User: The target is a glutaredoxin family protein: MSTVTVTLIGKPGCHLCDDAREAIRAVIGGLPAGAPEVRVEELSILDDAELHERYVEDIPVVLVDGRQHTYWRVDQARLRTALLEEDR

The starting antibody Fv, numbered sequentially along each chain, is: VH: EVQLVQSGAEVKKPGESLKISCKGSGYTFTSYFIGWVRQMPGKGLEWMGYIQPEADNTRYSEKFKVQVTISADKSISTAYLQWSSLKASDTAMYYCARGRSDKSPNGGLAVWGQGTLVTVSS VL: DIVMTQTPLSLSVTPGQPASISCRSSQSLLGDDGYTELHWYLQKPGQSPQLLIYEVSNRFSGVPDRFSGSGSGTDFTLKISRVEAEDVGVYYCMQDLQHPHTFGQGTKVEIK

Computed backbone of the complex, before any changes:
Amino acid sequence: MSTVTVTLIGKPGCHLCDDAREAIRAVIGGLPAGAPEVRVEELSILDDAELHERYVEDIPVVLVDGRQHTYWRVDQARLRTALLEEDR
Amino acid sequence: EVQLVQSGAEVKKPGESLKISCKGSGYTFTSYFIGWVRQMPGKGLEWMGYIQPEADNTRYSEKFKVQVTISADKSISTAYLQWSSLKASDTAMYYCARGRSDKSPNGGLAVWGQGTLVTVSS
Amino acid sequence: DIVMTQTPLSLSVTPGQPASISCRSSQSLLGDDGYTELHWYLQKPGQSPQLLIYEVSNRFSGVPDRFSGSGSGTDFTLKISRVEAEDVGVYYCMQDLQHPHTFGQGTKVEIK
């Protein structure tokens, strides 16, 4: 059973972060049967100084299995492809 | 028609401040990134940084991070590039450009302003 | 930083003949979504740059079909099947896969 982790790095009150969260949930909800199980974690730059230093200019940042997929905006088609390619 | 219209040419002296503008029209301004690109006389193109105007998120090439400020005023669909203290080495053509995609920071720069020539000399 | 290297830096072409410009990146430009983020621009004399080809091989709107792009990974080529007078200018490859976004040095194309 494969599992892909999607990490959203943002902060409270961030409009683009809210948009990204919505897009991630839409992609996951539309995955075909047999797609990998997707685990979503959400981190805040307000809770971790190293995250803040690394990502403050880029939030929201989306990682797929720890690798940076995109920042600021999520393209649902491109995220879907990235999630399905991880299962190959 | 999608357009980026830049402010006019500037002739300045070292140490002076300057803010040049890039006004977008014909599209939803806050949906797209606006980047700034420098071209020194006789030289190639250099990416300086860009802004996502929805939340004023900016990102800079490290070379330019302390030398310029990128900002936007979304109420008038305008992005800015600003120096607090110009140097002669800032003499260049400056272009603003809009991303091709409103869904990704990648995909190329589809719409370009006409350029603003900044000349800094004593 | 991803270094983009163009060859040649200057090209003089007889009208109606083909031209080919190479761009090599110091790292793969293939994203995790299957898109390769290599783009080509033309800056005609006295003008702003204009997008020609995006994501390796897609011609942007209004670009004549004599322009084509190809390549993968780190090696890319822009071809002009028959060079015309209006094709004179400086051609740049550019990557926006990673920060900072970077351009090649440019290839100046002239008619001889």

All structures and binding effects here are computed predictions, not experimental measurements.

Would the light D32->V variant be predicted to bind less well than the starting design?

Expert: Yes, less well. Light D32, in CDR-L1, hydrogen-bonds to target H69 and rests against H69 and A82. Valine's side chain cannot make that bond, but the variant has no reliable modelled placement, so the cause is uncertain. The starting design remains the incumbent.

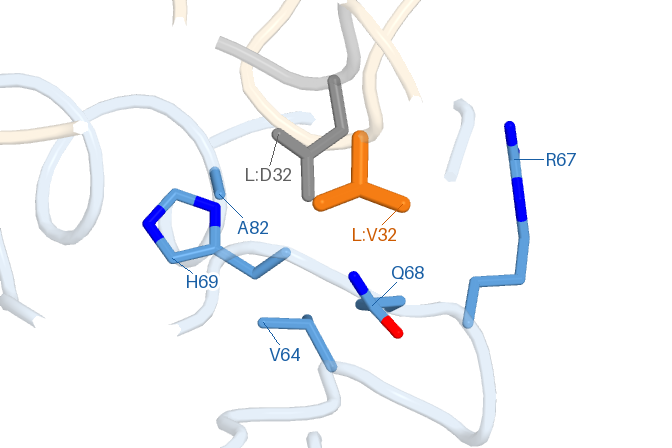
Light D32->V near target H69 and A82, with the old side chain gray, the new one orange and target residues blue. Throughout, dashed lines are the polar contacts of just the one model drawn; the discussion ignores those that don't recur across predictions.

User: Is heavy N57->F predicted to bind better, worse or the same?

Expert: Worse. Heavy N57, in CDR-H2, hydrogen-bonds to the backbone of target I59 and lies against target W72. Phenylalanine lacks the amide for that bond, a plausible cost, though its own contacts cannot be confidently predicted.

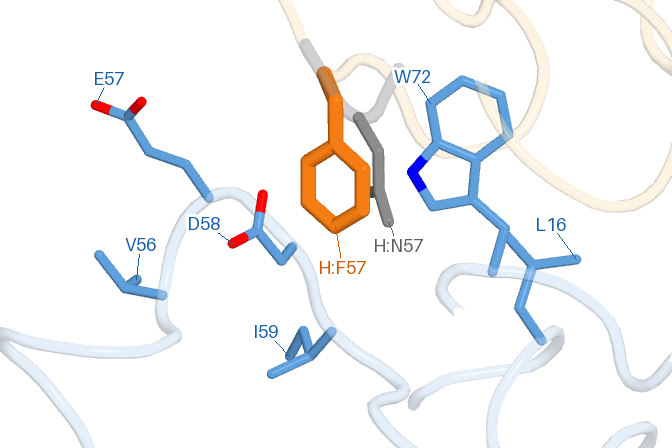
Heavy N57->F near target I59 and W72.

User: If the incumbent acquires heavy Q52->L, which way does predicted binding move?

Expert: Upward, most likely. In CDR-H2, glutamine touches target W72, while leucine reaches both W72 and R73, probably suiting the indole ring and arginine's hydrocarbon stem. Target R73 also gains a backbone hydrogen bond from heavy S31 and a salt bridge with heavy E54. These gains apparently outweigh heavy Y50 losing target Y71 and heavy E54 approaching the like-charged target D19. This variant becomes the incumbent.

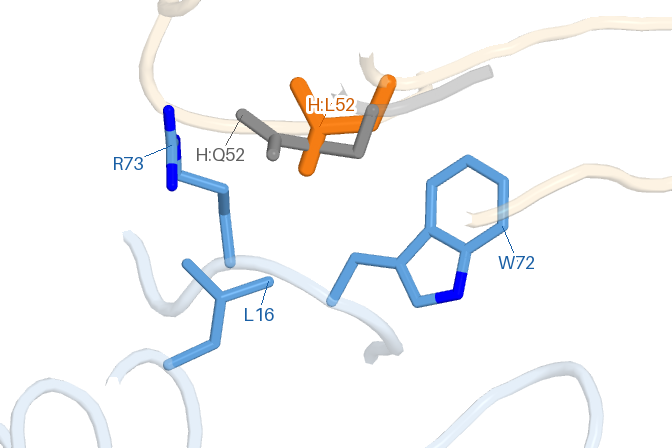
Heavy Q52->L near target L16, W72 and R73.

User: Would swapping the incumbent for the heavy K103->Y variant improve predicted binding?

Expert: No, it is a large setback. Heavy K103, in CDR-H3, lies against target D75. A neutral, bulky ring may suit that acidic neighbor poorly, but the variant has no dependable bound structure to confirm this.

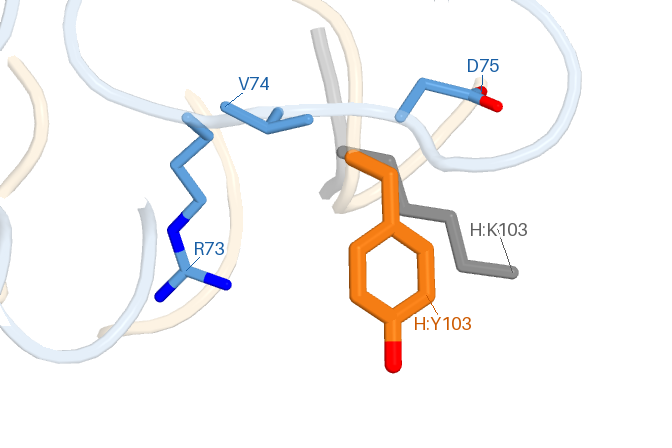
Heavy K103->Y near target R73, V74 and D75.

User: True or false: with heavy K103->R, predicted binding falls below the incumbent's.

Expert: False; it is expected to bind about as well. Arginine keeps the contact with target D75 and, like lysine, is long and positive. Heavy E54 loses a hydrogen bond to target H15 at no evident cost. Lysine stays.

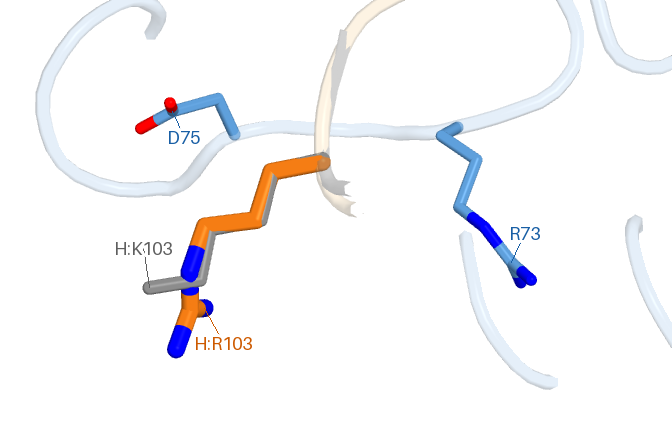
Heavy K103->R near target R73 and D75.

User: Would heavy F33->P be expected to bind less well than the incumbent?

Expert: No, better. Heavy F33, in CDR-H1, sits against target W72, which proline only grazes, and the bond from heavy E54 to target H15 disappears. These contacts do not explain the gain, though proline might stiffen the loop or relieve crowding. The incumbent now carries heavy F33->P/Q52->L.

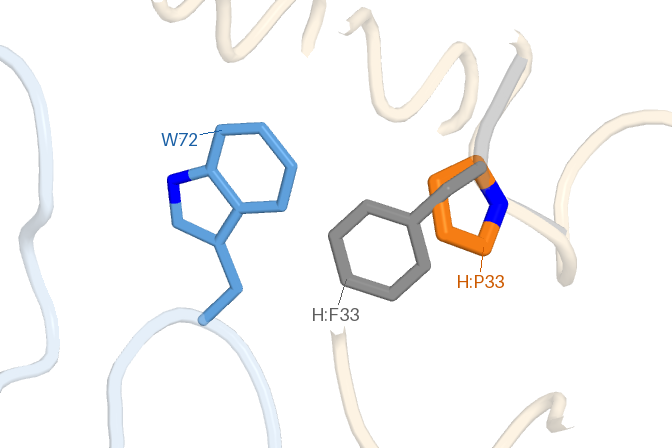
Heavy F33->P near target W72.

User: Is heavy N57->W better, worse or the same for predicted binding?

Expert: Worse. Tryptophan spreads across target C14, L16, I59, P60 and W72, but gives up asparagine's hydrogen bond to the I59 backbone. Broader contact apparently cannot replace that well-placed polar interaction.

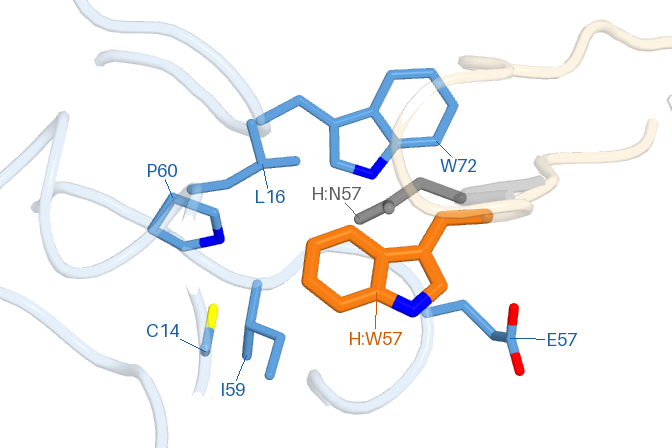
Heavy N57->W near target C14, L16, I59, P60 and W72.

User: Suppose the incumbent acquires heavy E54->Q. Where does predicted binding go?

Expert: Probably nowhere. Both side chains touch target L16 from CDR-H2. Glutamine adds a hydrogen bond to target R73, while heavy R59 loses its packing against target D58. The negative charge seems dispensable, but the mutation is not kept.

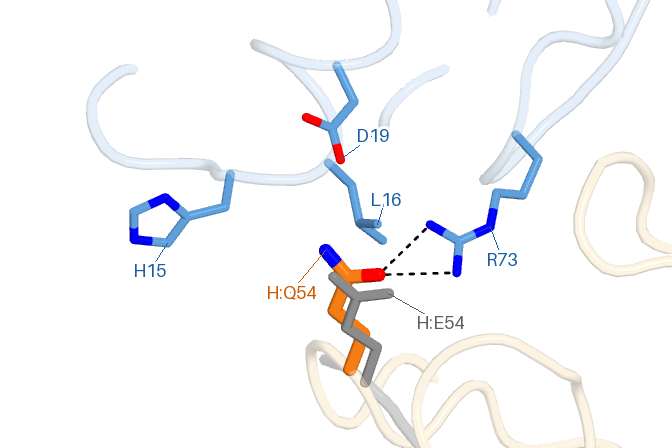
Heavy E54->Q near target H15, L16, D19 and R73.

User: Would putting light D32->V into the current incumbent improve predicted binding?

Expert: Yes, it is an improvement. Valine gives up the hydrogen bond to target H69 but nestles against both R67 and H69 on the target's strand. Light D33 gains contact with target H69 and A82, and heavy R59 with target E57.

This mutation fares worse in the first round, without heavy F33->P/Q52->L, so its value depends on the background. Perhaps those mutations seat the antibody so that nonpolar packing pays here. Light V32 joins the incumbent.

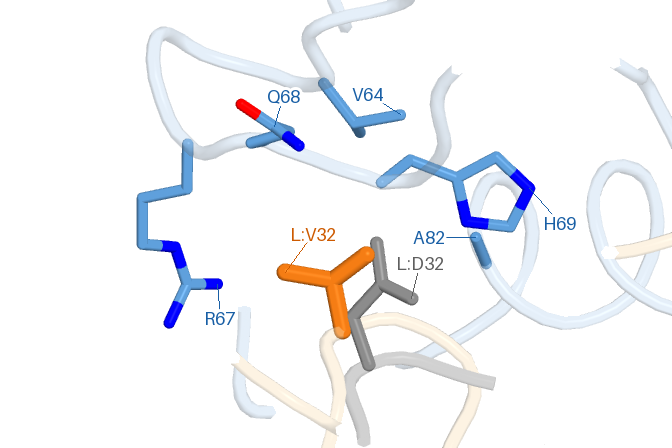
Light D32->V near target R67, H69 and A82.

User: True or false: heavy P105->I weakens predicted binding.

Expert: True. Heavy P105, in CDR-H3, rests on target Y71. Isoleucine keeps that contact and adds target W72, so the contacts do not account for the decline. Proline's constrained backbone may hold the loop in a useful shape.

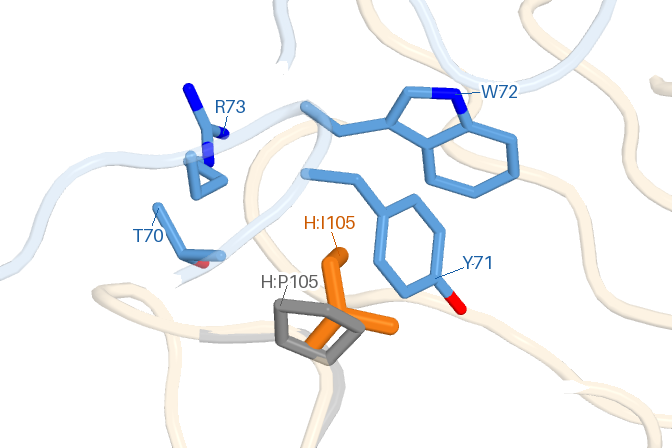
Heavy P105->I near target Y71 and W72.

User: Would light G34->L be predicted to bind less well than the incumbent?

Expert: No, about as well. Glycine in CDR-L1 hardly reaches target E85, whereas leucine lies against it. A hydrophobic side chain probably gains little beside a carboxylate, and glycine stays.

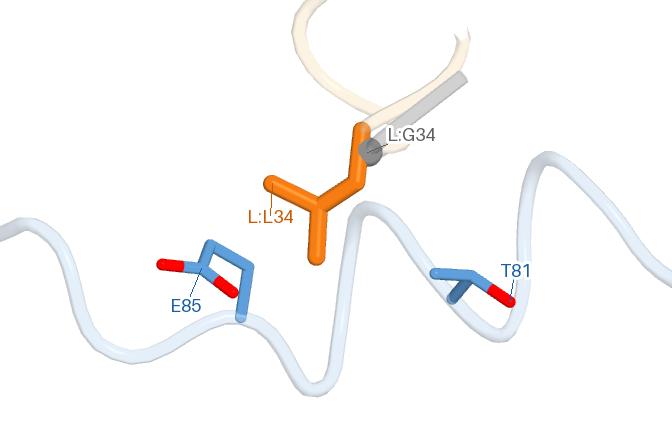
Light G34->L near target T81 and E85.

User: Does heavy T30->L make predicted binding better, worse or the same?

Expert: About the same. Either residue at this CDR-H1 position only brushes target R73, suggesting a peripheral site. The incumbent is unchanged.

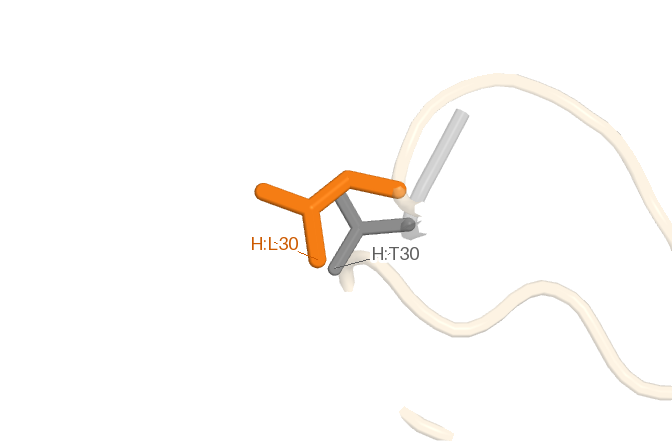
Heavy T30->L, with no target residue close enough to draw.

User: If the incumbent takes on heavy K103->S, which direction does predicted binding move?

Expert: Downward, most likely. Serine retains both the packing and the backbone-to-backbone hydrogen bond that lysine makes with target D75, and even adds another hydrogen bond to it. Elsewhere, heavy R59 loses packing against target D58. With arginine tolerated and tyrosine and serine disfavored, heavy position 103 appears to prefer a long, positive side chain.

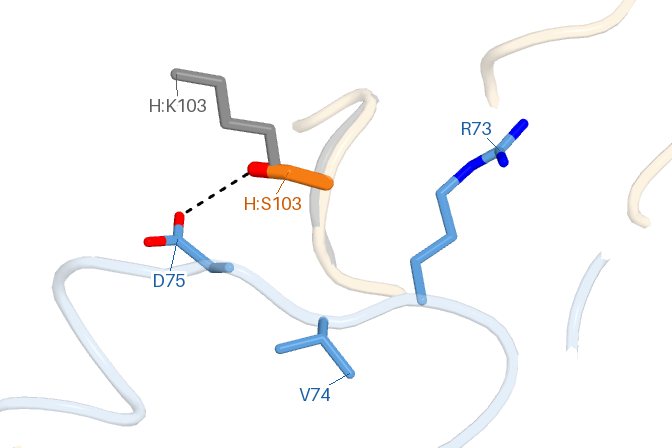
Heavy K103->S near target R73, V74 and D75.

User: Would trading the incumbent for the heavy P105->L variant improve predicted binding?

Expert: No, it is a major setback. Like isoleucine, leucine extends the contact from target Y71 to W72. Both larger hydrophobic residues lose despite touching more, which suggests that proline's compactness or rigidity matters.

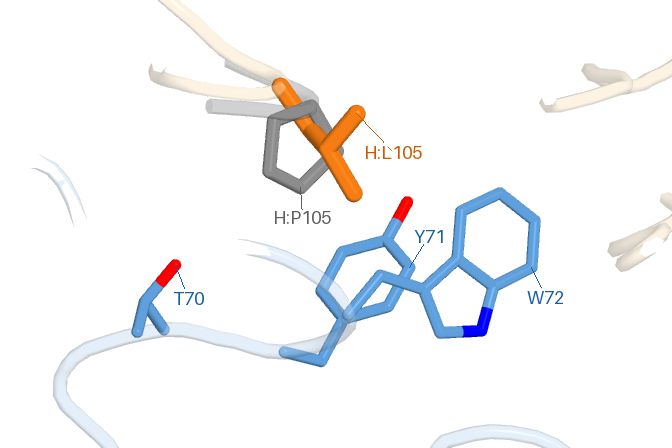
Heavy P105->L near target T70, Y71 and W72.

User: True or false: with heavy N57->Y, the antibody is no longer expected to bind as well.

Expert: True; predicted binding is far weaker. Tyrosine touches target L16, E57, I59 and W72 but forfeits the I59 backbone bond. Heavy L52 also loses contact with target R73, and heavy R59 with target E57 and W72. All three aromatic replacements fare poorly, suggesting that this site needs a small polar group.

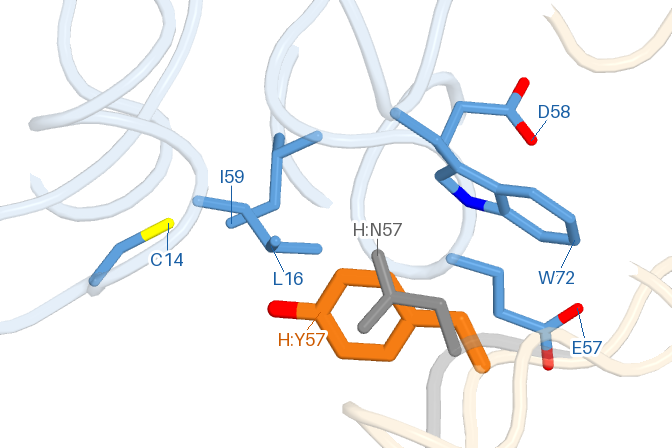
Heavy N57->Y near target L16, E57, I59 and W72.

User: Would light V32->Y be expected to bind less well than the incumbent?

Expert: Yes, less well. Tyrosine keeps target R67 but trades target H69 for Q68. Light D33 loses target A82, heavy L52 loses target R73, and heavy R100 approaches the similarly positive target R78. Although heavy Y50 regains its hydrogen bond to target Y71, the larger ring probably shifts the fit unfavorably. Valine stays.

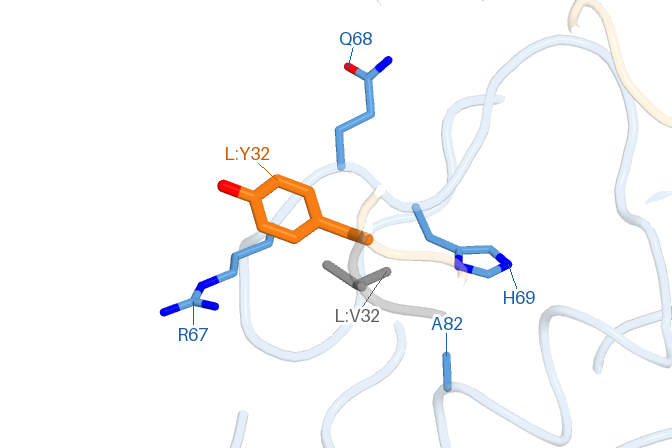
Light V32->Y near target R67, Q68, H69 and A82.

User: Which design is best overall, and what does this target want from a binder?

Expert: The best carries heavy F33->P/Q52->L and light D32->V. It is predicted to bind far better than the start, with a confidently modelled interface.

Its sequence is: VH: EVQLVQSGAEVKKPGESLKISCKGSGYTFTSYPIGWVRQMPGKGLEWMGYILPEADNTRYSEKFKVQVTISADKSISTAYLQWSSLKASDTAMYYCARGRSDKSPNGGLAVWGQGTLVTVSS VL: DIVMTQTPLSLSVTPGQPASISCRSSQSLLGVDGYTELHWYLQKPGQSPQLLIYEVSNRFSGVPDRFSGSGSGTDFTLKISRVEAEDVGVYYCMQDLQHPHTFGQGTKVEIK

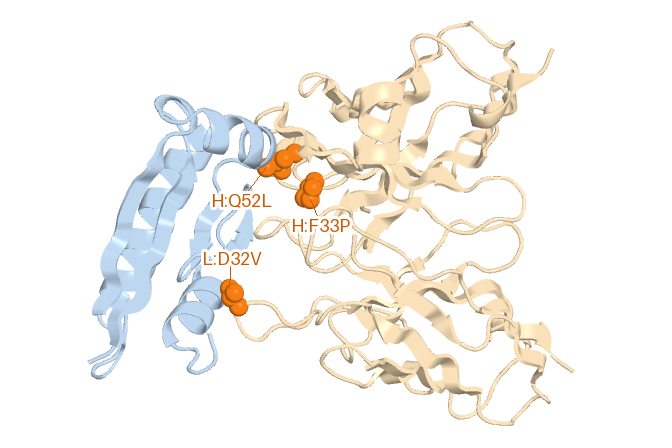
The final complex, with the target pale blue, the binder pale orange, and heavy F33->P/Q52->L and light D32->V as orange spheres.

The predictions favor a close fit around target Y71 through D75. That means leucine at heavy 52 against target L16, W72 and R73, proline at heavy 105 against target Y71, and lysine or arginine at heavy 103 beside target D75. They also favor proline over phenylalanine at heavy 33 and asparagine at heavy 57 for the target I59 backbone. Once the heavy mutations are present, compact, nonpolar valine at light 32 suits target R67 and H69.

Complementary charges complete the modelled interface, although no round tests these pairs directly. Light D33, E37 and E55 form salt bridges with target R78, while heavy R59 and K65 pair with target D58 and E57, respectively.

The predictions disfavor aromatics at heavy 57, tyrosine at light 32, tyrosine or serine at heavy 103, and larger aliphatic residues at heavy 105. Extra contact appears to be a poor trade when it costs a backbone hydrogen bond or a loop-shaping proline.